# Binder edits against a HEPN domain-containing protein

The target is an archaeal HEPN domain-containing protein.

Target sequence: MRKELLWEDCIFNKSCLKTLPDKAKAKSLIDTAKGRIDYSQRNVMDKTSANYIFENYYTSMLELLHAVVILNGFKVRNHICLGFYLRDVLTREDLFSLFDDCRSKRNSLVYSGKRMEFEVAKESVSKCKILIKELSKLI

Starting minibinder sequence: GEFSFEELMEGQRAALNGDGDEYDDKILAWIAAGRRIKEKLEAGEPLSPVDRQLYEVNRERFQ

The two are predicted to dock like this:
Amino acid sequence: MRKELLWEDCIFNKSCLKTLPDKAKAKSLIDTAKGRIDYSQRNVMDKTSANYIFENYYTSMLELLHAVVILNGFKVRNHICLGFYLRDVLTREDLFSLFDDCRSKRNSLVYSGKRMEFEVAKESVSKCKILIKELSKLI
Amino acid sequence: GEFSFEELMEGQRAALNGDGDEYDDKILAWIAAGRRIKEKLEAGEPLSPVDRQLYEVNRERFQ
Repeated sequence: MRKELLWEDCIFNKSCLKTLPDKAKAKSLIDTAKGRIDYSQRNVMDKTSANYIFENYYTSMLELLHAVVILNGFKVRNHICLGFYLRDVLTREDLFSLFDDCRSKRNSLVYSGKRMEFEVAKESVSKCKILIKELSKLI
Repeated sequence: GEFSFEELMEGQRAALNGDGDEYDDKILAWIAAGRRIKEKLEAGEPLSPVDRQLYEVNRERFQ
């Protein structure tokens, strides 16, 4: 019986490369993420700003996830495989579900030009904040 | 839907270059093709023409 795609499939196909842990790069990513979060939380969220605030939180969440992965000796080359890390390596299906939803929303925004409804953007920012909180515990 | 060789190569490029997420379905298809090819080779099963073509351009991955 065929199983869903796994983190190991990303390793096999070189979407993820095993590397030496890189604390300096991780620190740079973490510092950049924190700066963007600080900037974003100072902005009033409304119908015109919410999509941009979401993009900022999503980007910071990605930077923290990359930092977690690189501290564990991997370089991940795409967002799909970052999701598999959450699900398969960290065994956090709940975080994978939040991540995958945010990734889908961000893709629609960036590549389809489809603006999010305000309440959807607010919810997506909340999901990014949960991910940021949980990822911060791992660094 | 099945993916053509060209679409699988688009997925490969996107997956390895980190260029945007607009290629999600093609990235997933490319990862799935890699697993499918590996499993069929281990089982001694024939590859489809598209999978054969993908195998040939990626031979070192299936060592």

All structures and binding outcomes here are computed predictions, and none has been measured.

Step 1. Would R61Y strengthen the grip of the starting binder, the first reference? Result: No, predicted binding stays roughly where it was. In helix 3, the binder's arginine only grazes target F12, N13 and K14, whereas tyrosine rests against N13 and K14. Binder I31 loses its backbone hydrogen bond to target N13, which may offset the added packing. The edit is not kept.

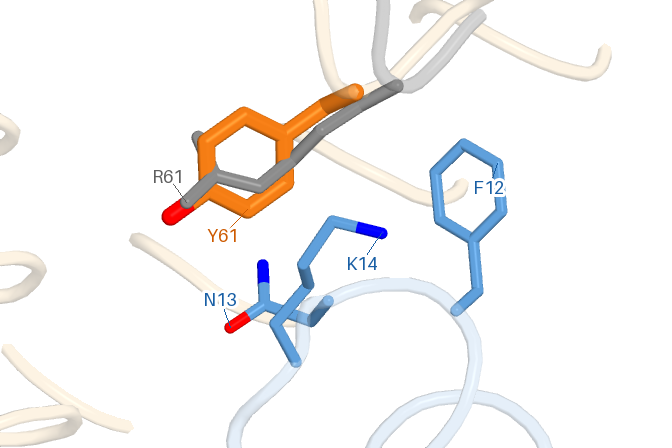
R61Y beside target F12, N13 and K14, with the old side chain gray, the new one orange and target residues blue. Dashes in these pictures mark polar contacts in a single prediction; only those that persist from model to model count as bonds in the text.

Step 2. R35M+K38R would impair recognition of the target: true? Result: True, predicted recognition is impaired. In helix 2, binder R35 forms a salt bridge with target D9 and hydrogen bonds to the backbone of target K3 and E4. Methionine offers only packing, against target K3 and L5. Binder R38 makes its own salt bridge to target D9, apparently without making up the loss. The reference stands.

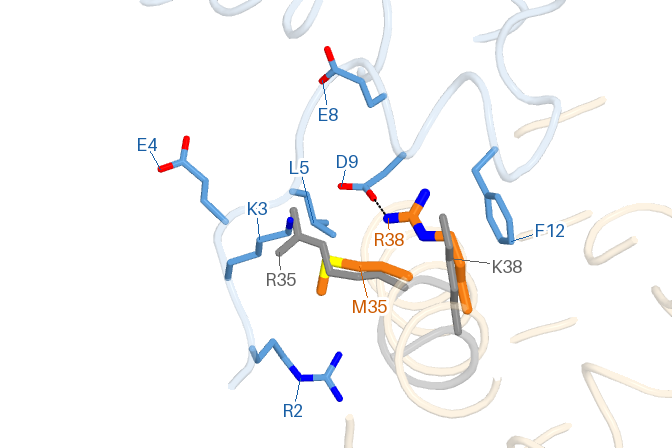
R35M+K38R with target K3, E4, L5, D9 and F12.

Step 3. Is G20P+E22R an improvement in binding? Result: No, modelled binding is neither better nor worse. In the binder's first loop, proline just brushes target H79, and residue 22 lies against target Y111 as either glutamate or arginine. That contact seems indifferent to charge. Neither edit is kept.

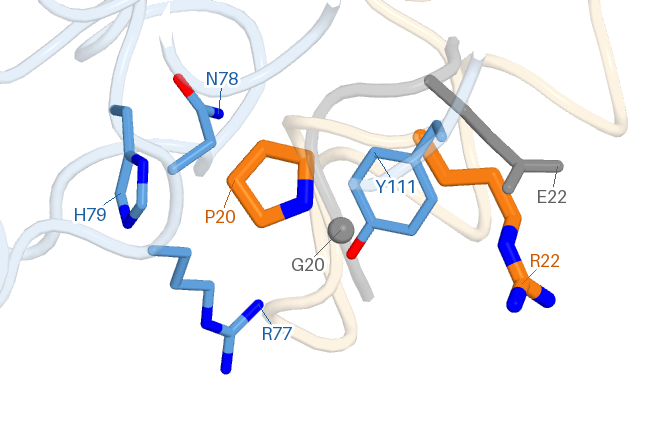
G20P+E22R with target R77, N78, H79 and Y111.

Step 4. Would the G34F variant outcompete the reference? Result: Yes, it is predicted to. Glycine in helix 2 scarcely reaches target F12 and N13, while phenylalanine packs against both. Covering this patch with a large nonpolar side chain plausibly outweighs the loss of binder I31's backbone hydrogen bond to target N13. This variant becomes the reference.

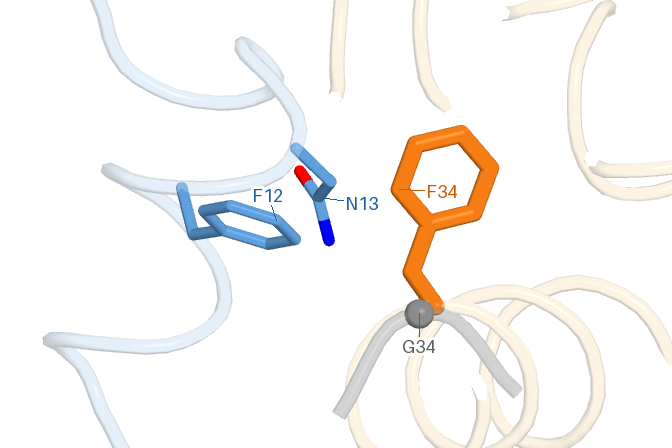
G34F beside target F12 and N13.

Step 5. Good or bad for binding: D19E+R35P? Result: Bad, by a large predicted margin. Binder loop residue 19 has no lasting target contact in either form. Proline at 35 gives up the salt bridge to target D9 and the hydrogen bond to target E4's backbone, and may also distort helix 2. It is the likelier cause, though the edits are not separated. Both are dropped.

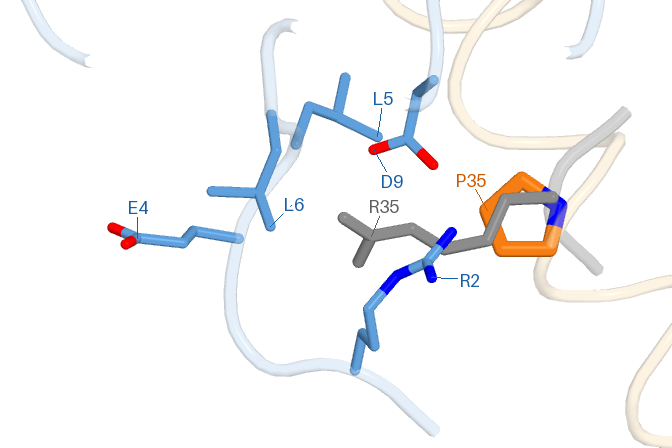
R35P with target R2, E4, L5 and D9.

Step 6. Does L16D+R35N hurt or help binding? Result: It hurts predicted binding greatly. In helix 1, binder residue 16 trades packing and a backbone hydrogen bond with target R77 for a salt bridge to it. Asparagine at 35 still touches target D9, but it is short and neutral and loses arginine's polar bonds. Either edit could contribute, and neither is kept.

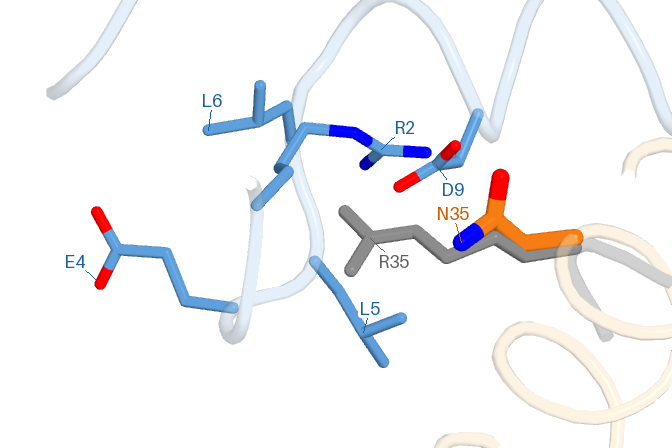
R35N with target R2, E4, L5 and D9.

Step 7. Would R35D strengthen the binder's grip? Result: No, the predicted grip is far weaker. Aspartate gains a salt bridge to target K3, but loses the bond to target E4's backbone and puts a negative charge beside target D9. This lone edit shows that position 35 matters in the model, probably because attraction to target D9 turns into repulsion. The reference stands.

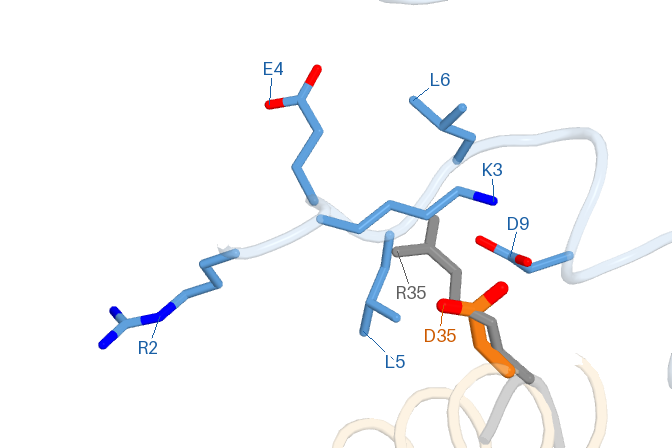
R35D with target K3, E4, L5 and D9.

Step 8. R35W+K38I would impair recognition: true? Result: True, and severely in the prediction. In the reference, binder R35 pairs with target D9 and binder K38 leans on target F12. The variant cannot be placed reliably on the target, so its contacts are unknown. Removing positive charge near target D9 is one possible cause. Both edits are discarded.

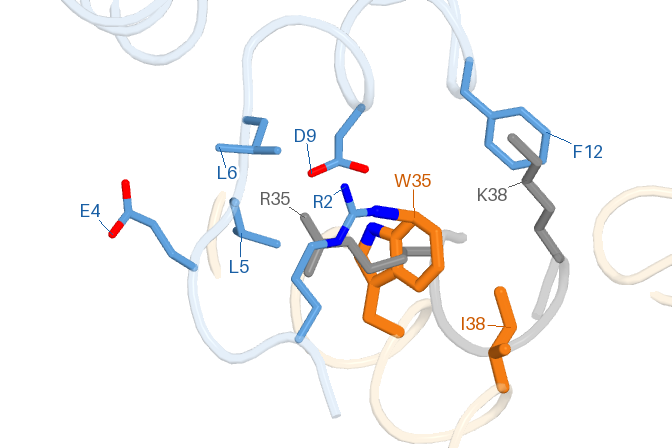
R35W+K38I with target E4, L5, D9 and F12.

Step 9. Does G18E+R35H represent an improvement? Result: No, it is a predicted regression. Histidine keeps the packing against target L5 and D9, but has a hydrogen bond to D9 in place of the salt bridge. In the loop, glutamate pairs with target K75, while the main-chain bond between binder G18 and target R77 disappears. Binder D21 also loses hydrogen bonds to target H79 and N107. Either site may be responsible, and the reference stays.

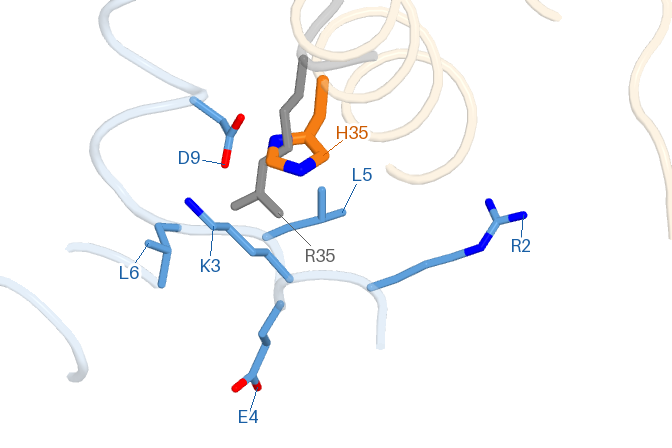
R35H with target K3, E4, L5 and D9.

Step 10. Would the L16A variant outcompete the reference? Result: No, it is expected to lose heavily. Binder L16 lies against target R77 and makes a backbone hydrogen bond to it, whereas alanine hardly reaches it. Leucine's bulk seems to help seat helix 1, and new packing elsewhere, such as binder W30 against target S15, does not compensate. Leucine stays.

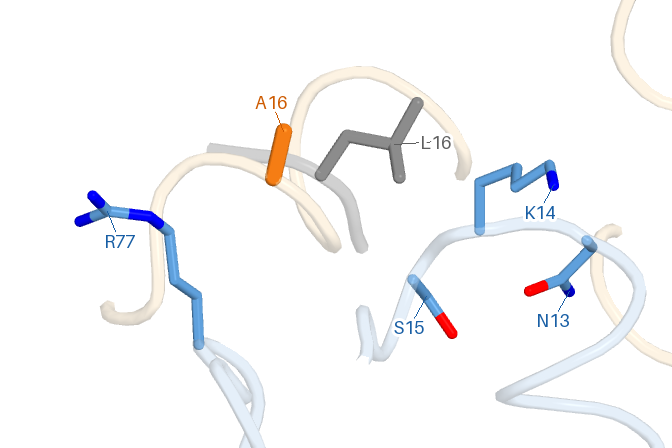
L16A with target N13, K14, S15 and R77.

Step 11. Good or bad for binding: F34S? Result: Very bad, as modelled. Small, polar serine gives up nearly all of phenylalanine's contact with target F12 and N13. Together with step 4, this suggests that binder position 34 benefits from nonpolar bulk. The edit is dropped.

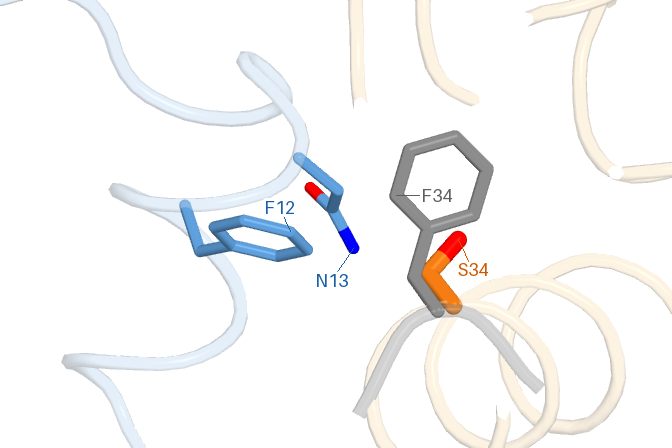
F34S beside target F12 and N13.

Step 12. Does E22F+F34H hurt or help binding? Result: It hurts predicted binding. Binder residue 22 still meets target Y111, and histidine at 34 still meets target F12 and N13, so the contacts do not explain the decline. Histidine's greater polarity may suit the patch less well, but an effect of E22F cannot be excluded. The reference is unchanged.

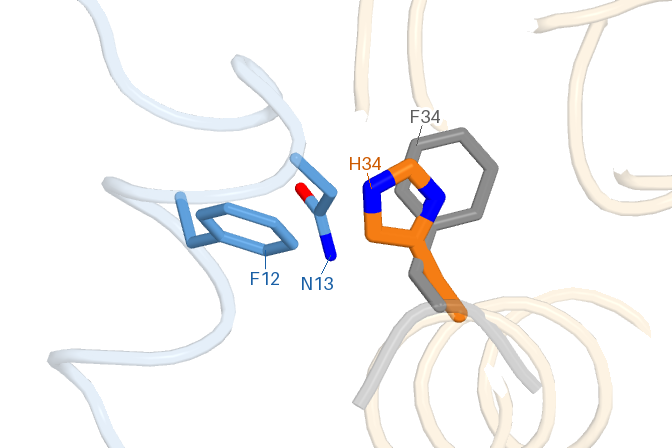
F34H beside target F12 and N13.

Step 13. Would D24Y+I31M strengthen the binder's grip? Result: Yes, it strengthens predicted binding. In helix 2, tyrosine gives up aspartate's salt bridge to target R103 and hydrogen bond to target N107, and lies against target I80 and R103. Methionine keeps isoleucine's contact with target L5 and extends to target I80 and C81. Broader packing around this nonpolar patch may outweigh the lost polar bonds, though neither edit can be credited alone. The pair enters the reference.

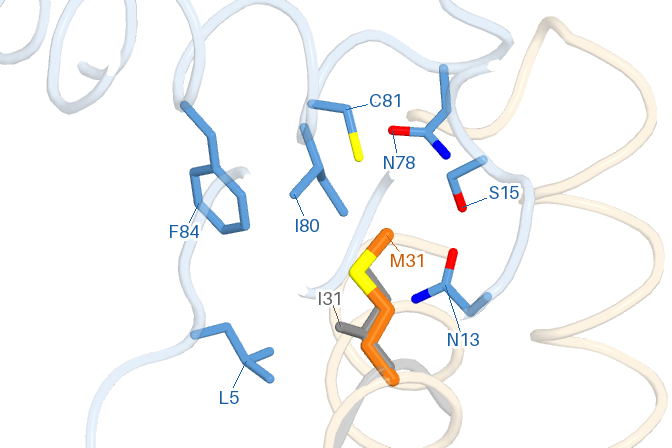
I31M with target L5, N13, I80 and C81.

Step 14. A15V would impair recognition: true? Result: True, predicted recognition falls sharply. In helix 1, binder A15 makes a backbone hydrogen bond to target N78. Valine loses it and presses against target S15, while binder M31 loses contact with target I80. The branched side chain may be too bulky for so close an approach. Alanine stays.

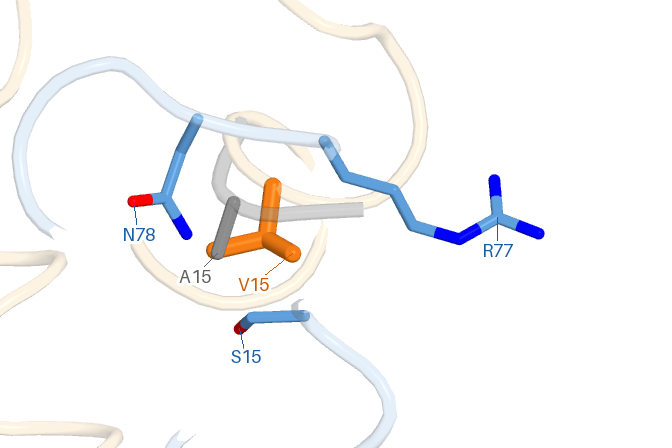
A15V with target S15, R77 and N78.

Step 15. Is F34M+R61Y an improvement in binding? Result: Yes, a predicted improvement. Methionine remains large and nonpolar but only skims target F12, where phenylalanine covered target F12 and N13. Tyrosine at 61 settles against target N13 and K14, and binder R35 regains its hydrogen bond to target K3's backbone. R61Y made little difference alongside binder G34 in step 1, so the edits may cooperate, perhaps with flexible methionine leaving room for the ring. The contacts do not settle this. Both edits join the reference.

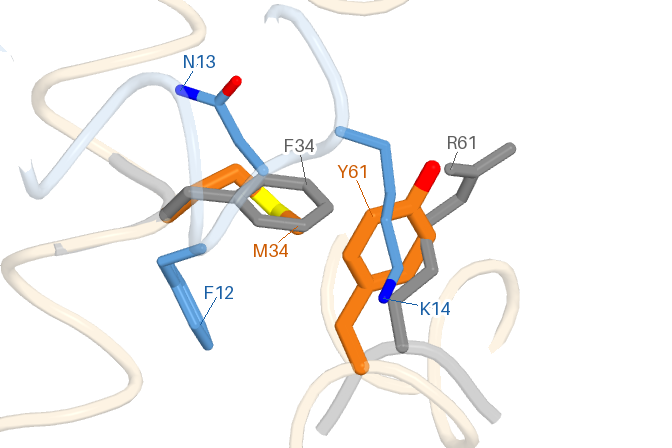
F34M+R61Y with target F12, N13 and K14.

Step 16. Would the V57A variant outcompete the reference? Result: Plausibly not; the predictions look evenly matched. Neither valine nor alanine at this helix 3 position stays in contact with the target, which probably explains why trimming it is tolerated. The edit is not kept.

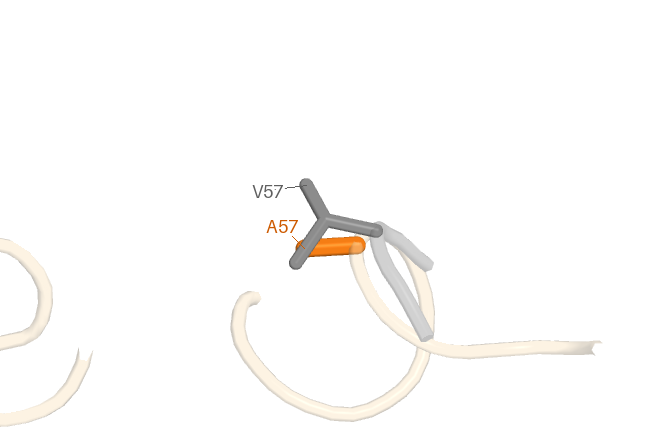
V57A, with no target residue near enough to be drawn.

Step 17. Good or bad for binding: K38R? Result: Neither, by prediction. Arginine preserves lysine's packing against target F12 and adds a salt bridge to target D9. That may be worth little because binder R35 already pairs with the same carboxylate. The outcome also points to R35M as the harmful edit in step 2, although the surrounding sequence differs. Lysine stays.

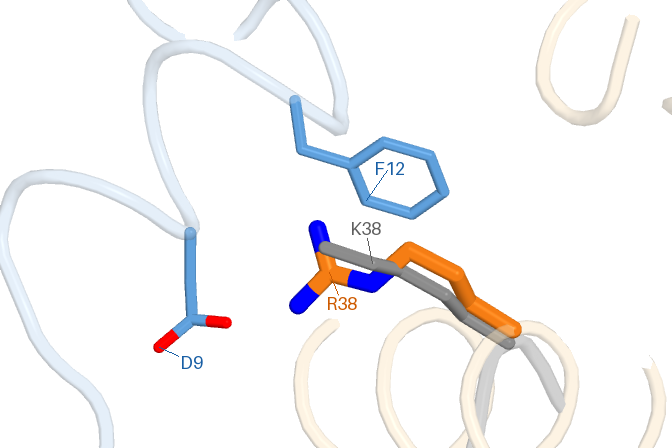
K38R beside target D9 and F12.

The best design overall is the reference from step 15. It differs from the start by D24Y+I31M+G34M+R61Y and is predicted to bind far better, with a confidently modelled interface.

Final sequence: GEFSFEELMEGQRAALNGDGDEYYDKILAWMAAMRRIKEKLEAGEPLSPVDRQLYEVNREYFQ

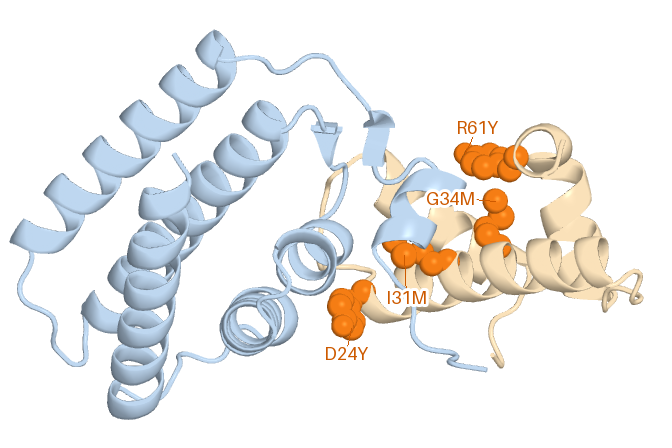
The final complex, with the target pale blue, the binder pale orange and side chains that differ from the start as orange spheres.

For this target, the predictions favor arginine at binder position 35, where it reaches target D9 and the backbone of target K3 and E4. Every variant that replaces it fares worse, though only aspartate is tried alone. In helix 1, they favor a small alanine at 15, next to target N78, and leucine at 16, against target R77.

They also favor generous packing: binder Y24 and M31 as a pair along target L5, I80 and R103, and a large nonpolar residue at binder position 34, near target F12. The best combination tried has methionine there, with binder Y61 against target N13 and K14. Binder positions 20, 22, 38 and 57 tolerate some changes without predicted gain.

The predictions argue against negative charge at binder position 35, a larger branched residue at 15, and small side chains at 16 or 34. They give no reason to trade an existing close fit for a new salt bridge.